# Tuning a minibinder against an NFACT domain

The surface covered by this binder belongs to a eukaryotic NFACT RNA-binding domain-containing protein. It runs along a long helix, across neighboring loops and onto a short helical turn near the target's N-terminus. The binder is a pair of helices, 68 residues in all.

Target sequence: MVLYYTPADAATTGHVIYVGRDKVENEDLIKYGLEHDVWFHVDKLSSAHVYLRMRPGQTMDDITAEELRDCAQLVKANSIAGNKQNDLHVIYTPWGNLLKRGDMDVGQVSFKDESNALVRRVKVKTRDNEIVNRLNKTKVEAYPDLHAEREAFEESVRQAKKEAYRIEEAKRLEEERARKADIEARDYKHIMVDEKMKSNKEMAKKYESYEDAEDDFM

Starting binder: SIEEIYQAVLQLKYLKDQLRQLRIYLEALKRGGGNGANIETAEEYLKEMEKRAKEAEEFIEAMAKEAQ

Predicted starting complex, target first:
Amino acid sequence: MVLYYTPADAATTGHVIYVGRDKVENEDLIKYGLEHDVWFHVDKLSSAHVYLRMRPGQTMDDITAEELRDCAQLVKANSIAGNKQNDLHVIYTPWGNLLKRGDMDVGQVSFKDESNALVRRVKVKTRDNEIVNRLNKTKVEAYPDLHAEREAFEESVRQAKKEAYRIEEAKRLEEERARKADIEARDYKHIMVDEKMKSNKEMAKKYESYEDAEDDFM
Amino acid sequence: SIEEIYQAVLQLKYLKDQLRQLRIYLEALKRGGGNGANIETAEEYLKEMEKRAKEAEEFIEAMAKEAQ
Repeated sequence: MVLYYTPADAATTGHVIYVGRDKVENEDLIKYGLEHDVWFHVDKLSSAHVYLRMRPGQTMDDITAEELRDCAQLVKANSIAGNKQNDLHVIYTPWGNLLKRGDMDVGQVSFKDESNALVRRVKVKTRDNEIVNRLNKTKVEAYPDLHAEREAFEESVRQAKKEAYRIEEAKRLEEERARKADIEARDYKHIMVDEKMKSNKEMAKKYESYEDAEDDFM
Repeated sequence: SIEEIYQAVLQLKYLKDQLRQLRIYLEALKRGGGNGANIETAEEYLKEMEKRAKEAEEFIEAMAKEAQ
């Protein structure tokens, strides 16, 4: 079972929050995440695993201030110890930065890159009941086929690459055709200019002869 | 560019999948006797996602038409 929540600015961003119910579900979410998902967790304490699913191609820099607050408050509210603490730190990192080894316990994760650029922190001073209550009103329980969803996304990536290539190739061929037509138009213009010059030259010879004939009169 | 077309196509495919899942969610809310405010919020979200999908389709169609 996966819990879905709607962040405050979802109508603008098109983003969604999802949360696993228990440690077993969290294992599946770690396994079948998407490259544009961002994972949130209470630093140094047990908590729910909260994911912000963004749009393909987006990064943590695209997280809005409202979404950051929503996710941080939600993960704090879903930590038995963390919910009671003030000045709590919440960590977040891209799904792809999560490291799960075979020798780890269920629910345990580490990071591929622990740098501050990839593992970020936000401080939550106190629980904001207005945010938590709003999010809870949006909560939906669902049973998605996570494996199928990831495979569908990967297929979409492959198909999008093929379609973009097809469109760009058609554009390249049309540009080549237009260039050939422009070359042909220049050749035709050259022929027309030559014919006009030839005709003017013939007329000039005619007038020249007429002037010479007049000079013979005295 | 090829990158702009790729991103638009990928966004459209992603939005269509999101719309399908959102419609399933909305039907579950209605069947479960869900809060009217939750249903209204989901319908607003659906409308916005449909708008974004239409905009992506129009962009892709414009790029494909330019190529012909």

Every structure and outcome here comes from prediction, and none from laboratory measurement. Each candidate is built from and compared with the template, the best design so far. Substitutions are always in the binder.

## Candidate 1: p.Tyr6His + p.Glu66Leu

What do histidine in the first helix and leucine in the second do?

Result: The pair is predicted to weaken binding. Binder Tyr6 lies against Ala160 and Lys161 of the target's long helix, while Glu66 only grazes target Lys171. The candidate has no reliable placement, so its contacts are unknown. A smaller, more polar ring may cover the alanine poorly, but either substitution could be responsible.

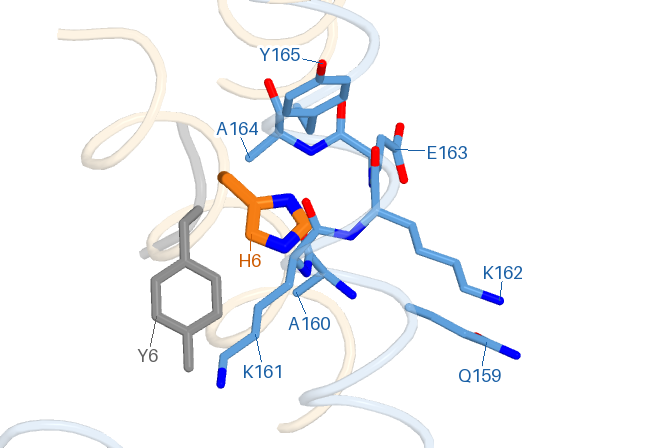
p.Tyr6His is overlaid on the template's pose near target Ala160 and Lys161, with the old side chain gray, the new one orange and target residues blue. Here and below, any dashes link polar atoms that lie close in one sampled model; the description keeps to bonds found in a majority of the models.

## Candidate 2: p.Tyr6Gln + p.Glu48Leu

How does glutamine fare at position 6, alongside leucine at 48?

Result: Predicted binding is weaker. The candidate gives up the ring over target Ala160 and Lys161 and the glutamate beside target Ala11, and cannot be positioned with confidence. Both polar replacements for Tyr6 accompany a decline, which hints at a need for nonpolar surface without isolating it.

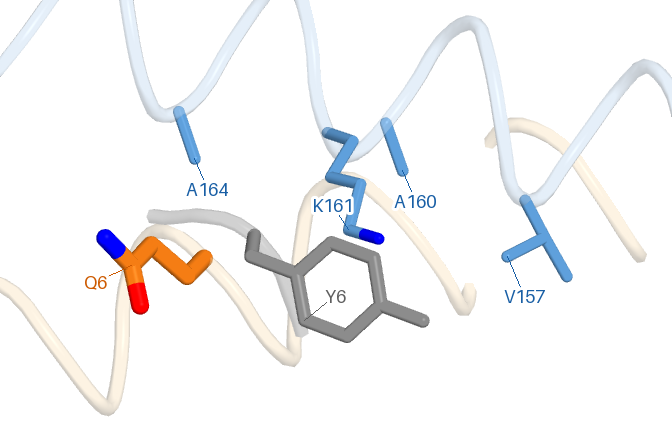
p.Tyr6Gln is shown with target Val157, Ala160, Lys161 and Ala164.

## Candidate 3: p.Ile2Leu + p.Arg52Leu

What follows from putting a leucine in each helix?

Result: The modelled interface deteriorates. Binder Ile2 rests on target Ala164, Tyr165 and Glu168. Binder Arg52 hydrogen-bonds to the backbone of target Thr12, but sits near the like charge of target Arg55. Removing that repulsion brings no net benefit here, and the uncertain pose leaves the cause open.

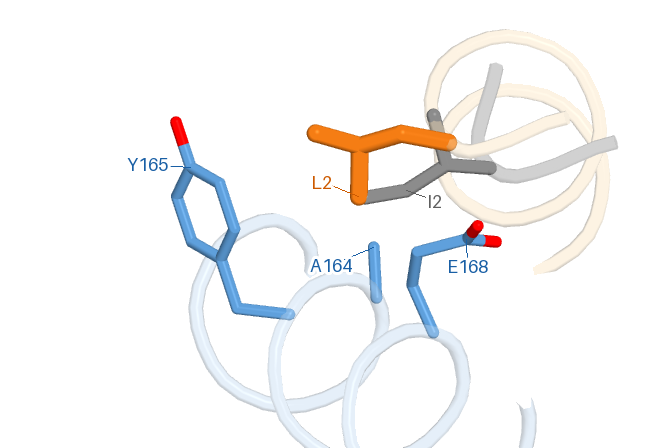
p.Ile2Leu is shown with target Ala164, Tyr165 and Glu168.

## Candidate 4: p.Ile2Leu + p.Glu66Trp

What if Leu2 is paired with tryptophan near the binder's C-terminus?

Result: Predicted affinity falls, again without a trustworthy pose. Binder Glu66 has little target contact to lose, so suspicion leans toward Leu2, whose different branching may fit less well around target Ala164. The bulky tryptophan could also interfere.

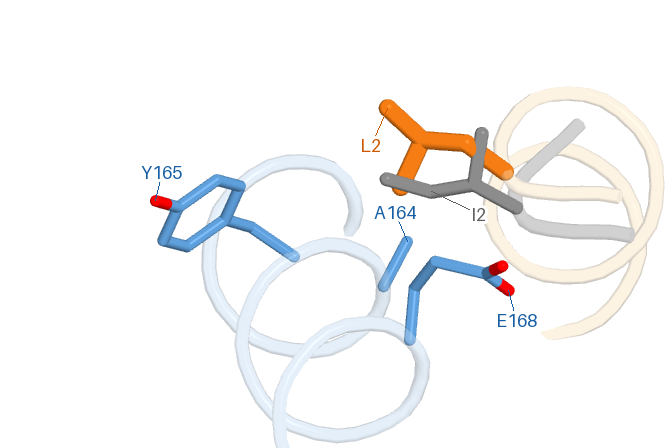
p.Ile2Leu is drawn beside target Ala164, Tyr165 and Glu168.

## Candidate 5: p.Ile2Phe

How does an aromatic ring at position 2 compare with isoleucine?

Result: This substitution is predicted to strengthen binding, and it enters the template. Binder Phe2 keeps the contacts with target Ala164, Tyr165 and Glu168, including a backbone hydrogen bond to Glu168, and also reaches Lys161. The broad ring probably covers more of the helix face. Elsewhere, binder Arg52 replaces Gln11 against target Arg55.

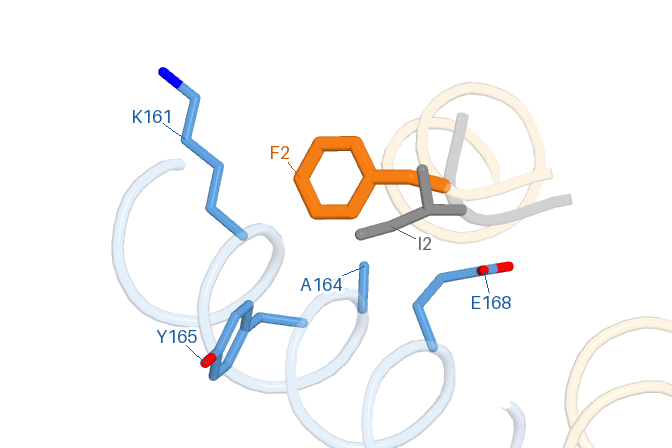
p.Ile2Phe is shown with target Lys161, Ala164, Tyr165 and Glu168.

## Candidate 6: p.Ile5Arg + p.Gln11Tyr

What happens with arginine and tyrosine in the first helix?

Result: Predicted binding is much weaker, and no dependable pose emerges. In the template, binder Ile5 covers target Ala164, Ile167 and Glu168, while Gln11 only brushes target Arg55. Forcing a charge onto the alanine and isoleucine is a plausible cause, although Tyr11 may contribute.

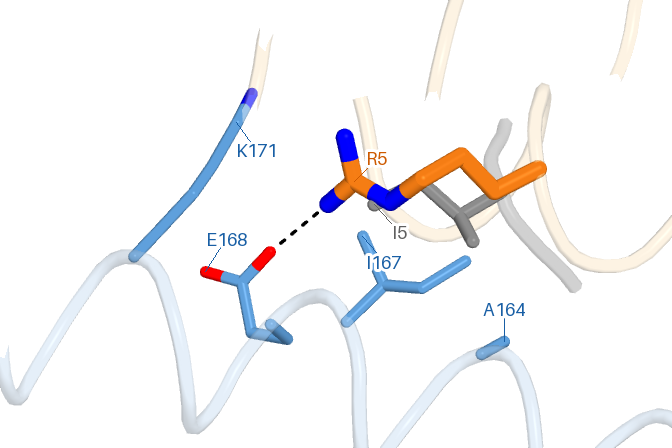
p.Ile5Arg is shown with target Ala164, Ile167, Glu168 and Lys171.

## Candidate 7: p.Val9Phe + p.Tyr25Ile

What comes of adding a ring at 9 and removing one at 25?

Result: Predicted binding is essentially unchanged, so the template stays. Binder Phe9 retains valine's contacts with target Ala160 and Glu163 and adds Ile167, but Phe2 loses its backbone hydrogen bond to target Glu168. Gain and loss may cancel. Binder residue 25 just skims target Val140 either way.

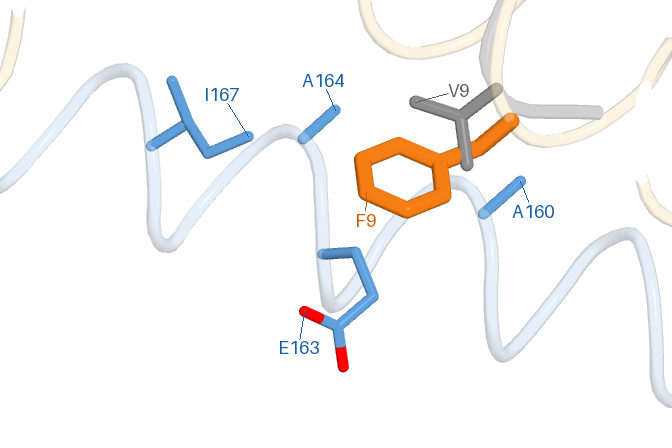
p.Val9Phe is shown with target Ala160, Glu163, Ala164 and Ile167.

## Candidate 8: p.Tyr6Phe + p.Glu48Thr

What is the effect of dropping the hydroxyl at 6 and placing threonine at 48?

Result: The modelled interface improves, and both substitutions are carried forward. Binder Phe6 covers target Val157, Ala160 and Lys161 just as tyrosine does, so the hydroxyl seems dispensable. Where Glu48 simply touches target Ala11 and Thr12, Thr48 hydrogen-bonds to the Ala11 backbone and still touches Thr12. Either change could supply the gain.

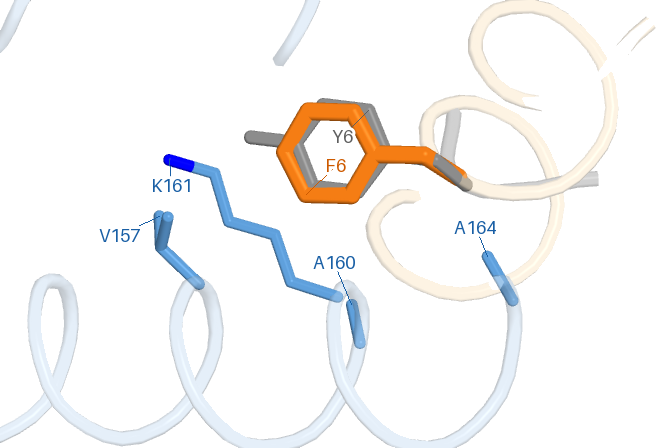
p.Tyr6Phe is shown with target Val157, Ala160, Lys161 and Ala164.

## Candidate 9: p.Phe2Leu + p.Tyr45Asn

How does the binder respond when two rings give way to smaller side chains?

Result: Predicted binding is reduced. Binder Leu2 keeps target Ala164 and Glu168 but loses Lys161, Tyr165 and the backbone hydrogen bond. Binder Tyr45 spans target Ala10, Ala11 and Gly14, bonding to the Gly14 backbone, whereas Asn45 touches Ala10 and bonds to the Ala11 backbone. Reduced coverage at both sites is a likely explanation.

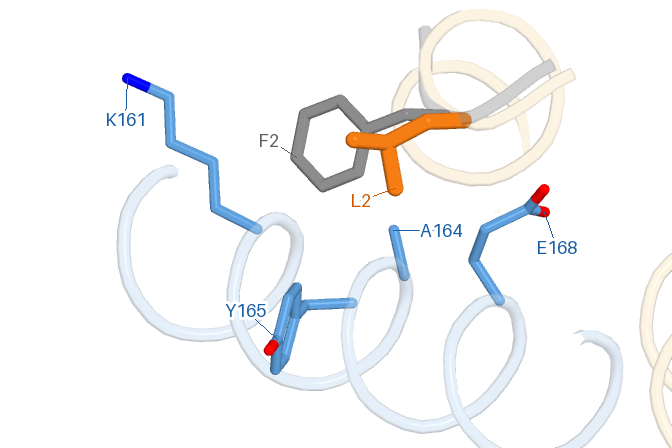
p.Phe2Leu is shown with target Lys161, Ala164, Tyr165 and Glu168.

## Candidate 10: p.Phe2Leu + p.Ile5Gln

What does Leu2 do with glutamine one helical turn away?

Result: Predicted affinity drops. Binder Leu2 loses the same contacts as before. Gln5 keeps isoleucine's neighbors and adds hydrogen bonds to target Glu168, while binder Tyr14 gains one to target His36. These evidently fail to compensate, perhaps because the ring at 2 is gone and a polar amide now lies against target Ile167.

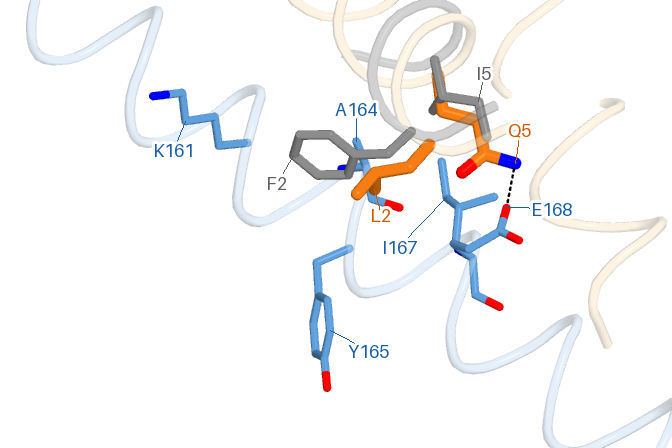
p.Phe2Leu and p.Ile5Gln are shown with target Lys161, Ala164, Tyr165, Ile167 and Glu168.

## Candidate 11: p.Tyr14Asp + p.Ala67Asn

What changes with aspartate at 14 and asparagine at 67?

Result: Predicted affinity stays about level, and neither substitution is kept. Binder Asp14 preserves tyrosine's contact with target Pro56 and forms a salt bridge with Arg55. Asn67, however, gives up alanine's close fit against target Ala170 and Lys171, and binder Leu10 and Arg52 lose target Phe153 and Arg55, respectively. These losses may offset the charge pairing.

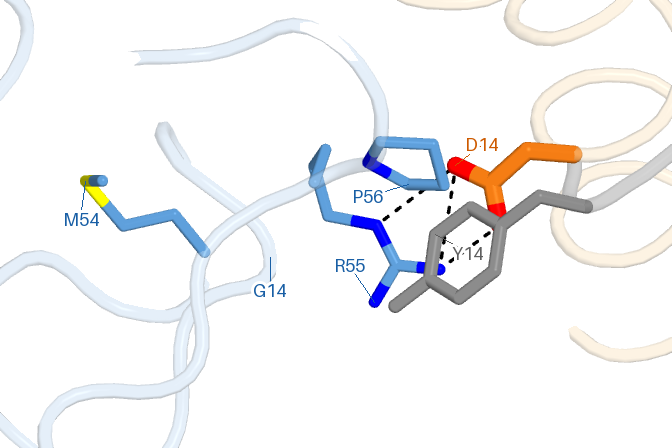
p.Tyr14Asp is shown with target Gly14, Met54, Arg55 and Pro56.

## Candidate 12: p.Val9Leu

What does one extra carbon at position 9 do?

Result: Leucine is predicted to weaken binding. It adds target Ala164 to valine's Ala160 and Glu163. Other contacts shift both ways: binder Lys13 leaves target Gln159, and binder Gln11 and Tyr14 replace Arg52 against target Arg55. The contacts do not clearly explain the decline.

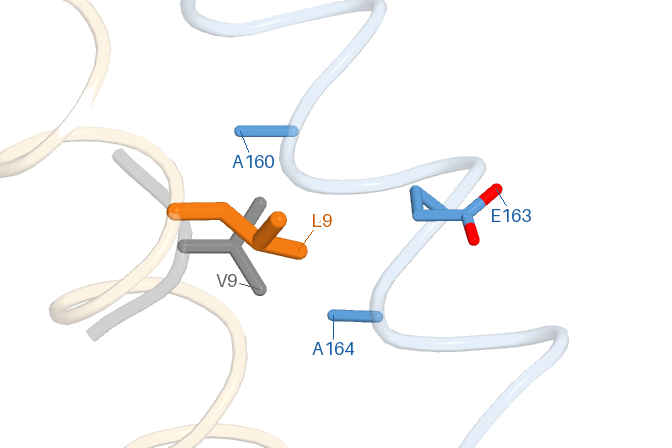
p.Val9Leu is shown with target Ala160, Glu163 and Ala164.

## Candidate 13: p.Asp17Met + p.Asn38Arg

What happens when positions 17 and 38 receive longer side chains?

Result: Predicted binding is stronger, making this the template. Neither old residue has a lasting target contact. Binder Met17 now reaches target Ala152, a suitable nonpolar partner, while Arg38 lightly touches target Lys137 and Lys139. Binder Tyr14 also settles against target Phe153 and His36, hydrogen-bonding to the latter. The enlarged central contact probably helps, though the substitutions' shares are unknown.

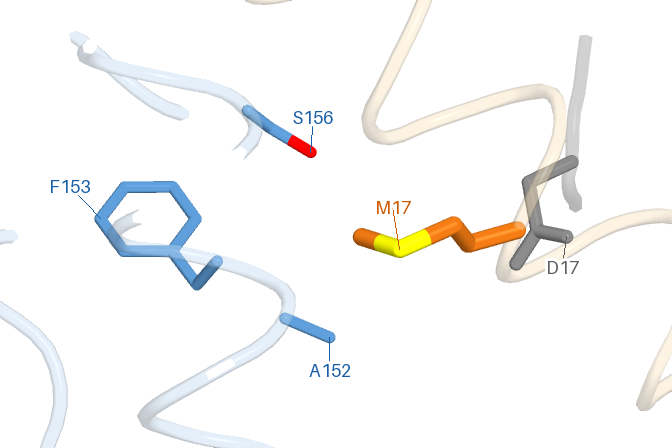
p.Asp17Met is shown with target Ala152, Phe153 and Ser156.

## Candidate 14: p.Gln11Trp + p.Glu66Phe

How do aromatics compare with the polar residues at 11 and 66?

Result: The modelled interface deteriorates. Binder Trp11 leans on target Arg55 and Pro56 but sacrifices glutamine's hydrogen bond to the Pro56 backbone. Phe66 trades a salt bridge with target Lys171 for a glancing touch on Glu174. Binder Tyr14 also loses target His36, and Tyr45 its packing against target Gly14. These losses seem to outweigh the new contacts.

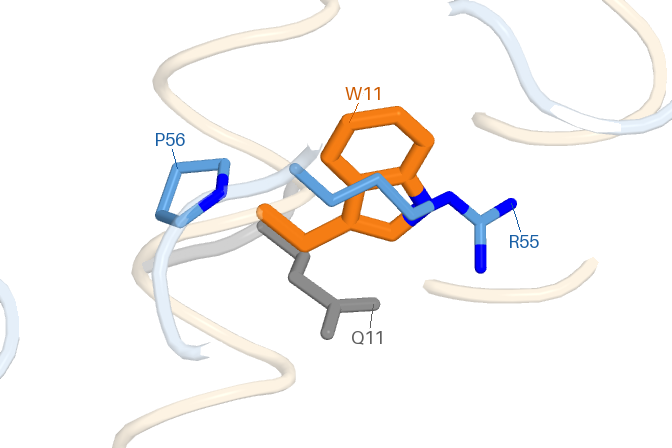
p.Gln11Trp is shown with target Arg55 and Pro56.

## Candidate 15: p.Gln7Met + p.Val9Ile

What do methionine at 7 and isoleucine at 9 do together?

Result: Predicted affinity rises, and both join the template. Binder Met7 lies against target Pro56 and Gly57, which glutamine hardly reaches. Ile9 adds target Ala164, although Phe2 loses target Lys161. Leu9 touches the same residues as Ile9 yet weakens predicted binding, so the gain may come from Met7 or from isoleucine's valine-like branching.

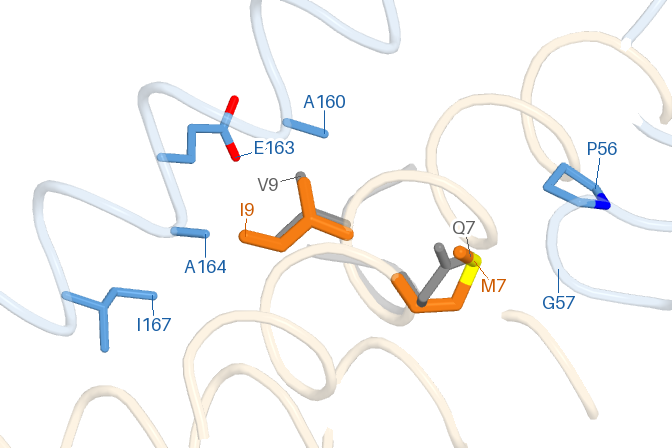
p.Val9Ile and p.Gln7Met are shown with target Pro56, Gly57, Ala160, Glu163, Ala164 and Ile167.

## Candidate 16: p.Gly32Arg + p.Arg52Met

What follows from adding an arginine at 32 and replacing the one at 52?

Result: Predicted binding is improved, and both are kept. Binder Met52 forfeits arginine's hydrogen bonds to the backbone of target Thr12 and Thr13, but rests against Thr13 and Arg55 without charge repulsion. That relief may help, though Leu52 also removes the charge and fares worse alongside Leu2. Residue 32 makes no stable target contact in either form, but could act indirectly by stabilizing the first helix.

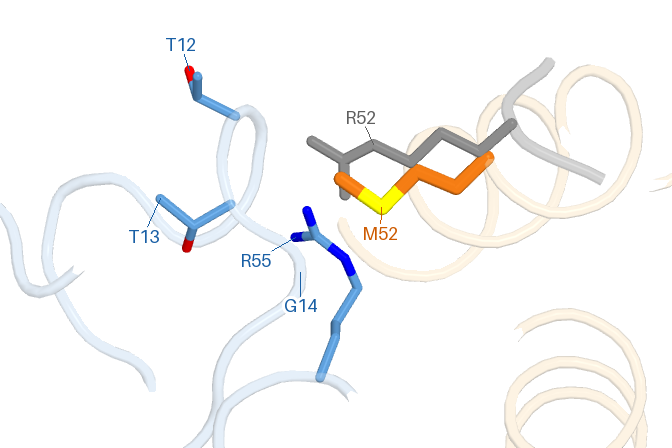
p.Arg52Met is shown with target Thr12, Thr13, Gly14 and Arg55.

## The resulting design

Candidate 16 is the best overall, with a confidently modelled interface and much stronger predicted binding than the starting design.

Final binder: SFEEIFMAILQLKYLKMQLRQLRIYLEALKRRGGNGARIETAEEYLKTMEKMAKEAEEFIEAMAKEAQ

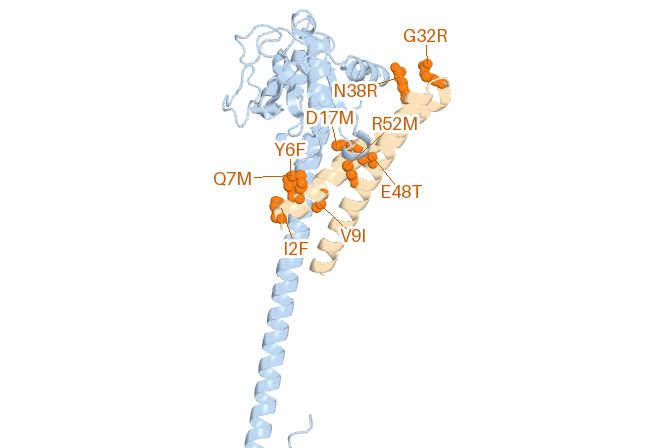
The final complex shows the target in pale blue, the binder in pale orange and the side chains that differ from the start as orange spheres.

## What the target wants

The predictions favor a nonpolar stripe along the binder's first helix. Phe2, Ile5, Phe6, Ile9 and Leu10 cover the target's long helix around Val157, Ala160, Ala164 and Ile167, with binder Lys13 pairing with target Glu163 alongside. The ring at 2 has the clearest support, since it is tested alone. Binder Met7 and Met17 extend the coverage to target Pro56 and Ala152, and binder Tyr14 hydrogen-bonds to target His36.

On the second helix, the favored design uses Tyr45 and Thr48 to hydrogen-bond to the backbone of target Gly14 and Ala11. It places uncharged Met52 beside target Arg55 and small Ala67 against target Ala170 and Lys171.

The predictions disfavor leucine at binder position 9. With less certainty, because the substitutions come in pairs, they also argue against leucine at 2, polar or charged residues at 5, histidine or glutamine at 6, asparagine at 45, large aromatics at 11 and hydrophobic residues at 66.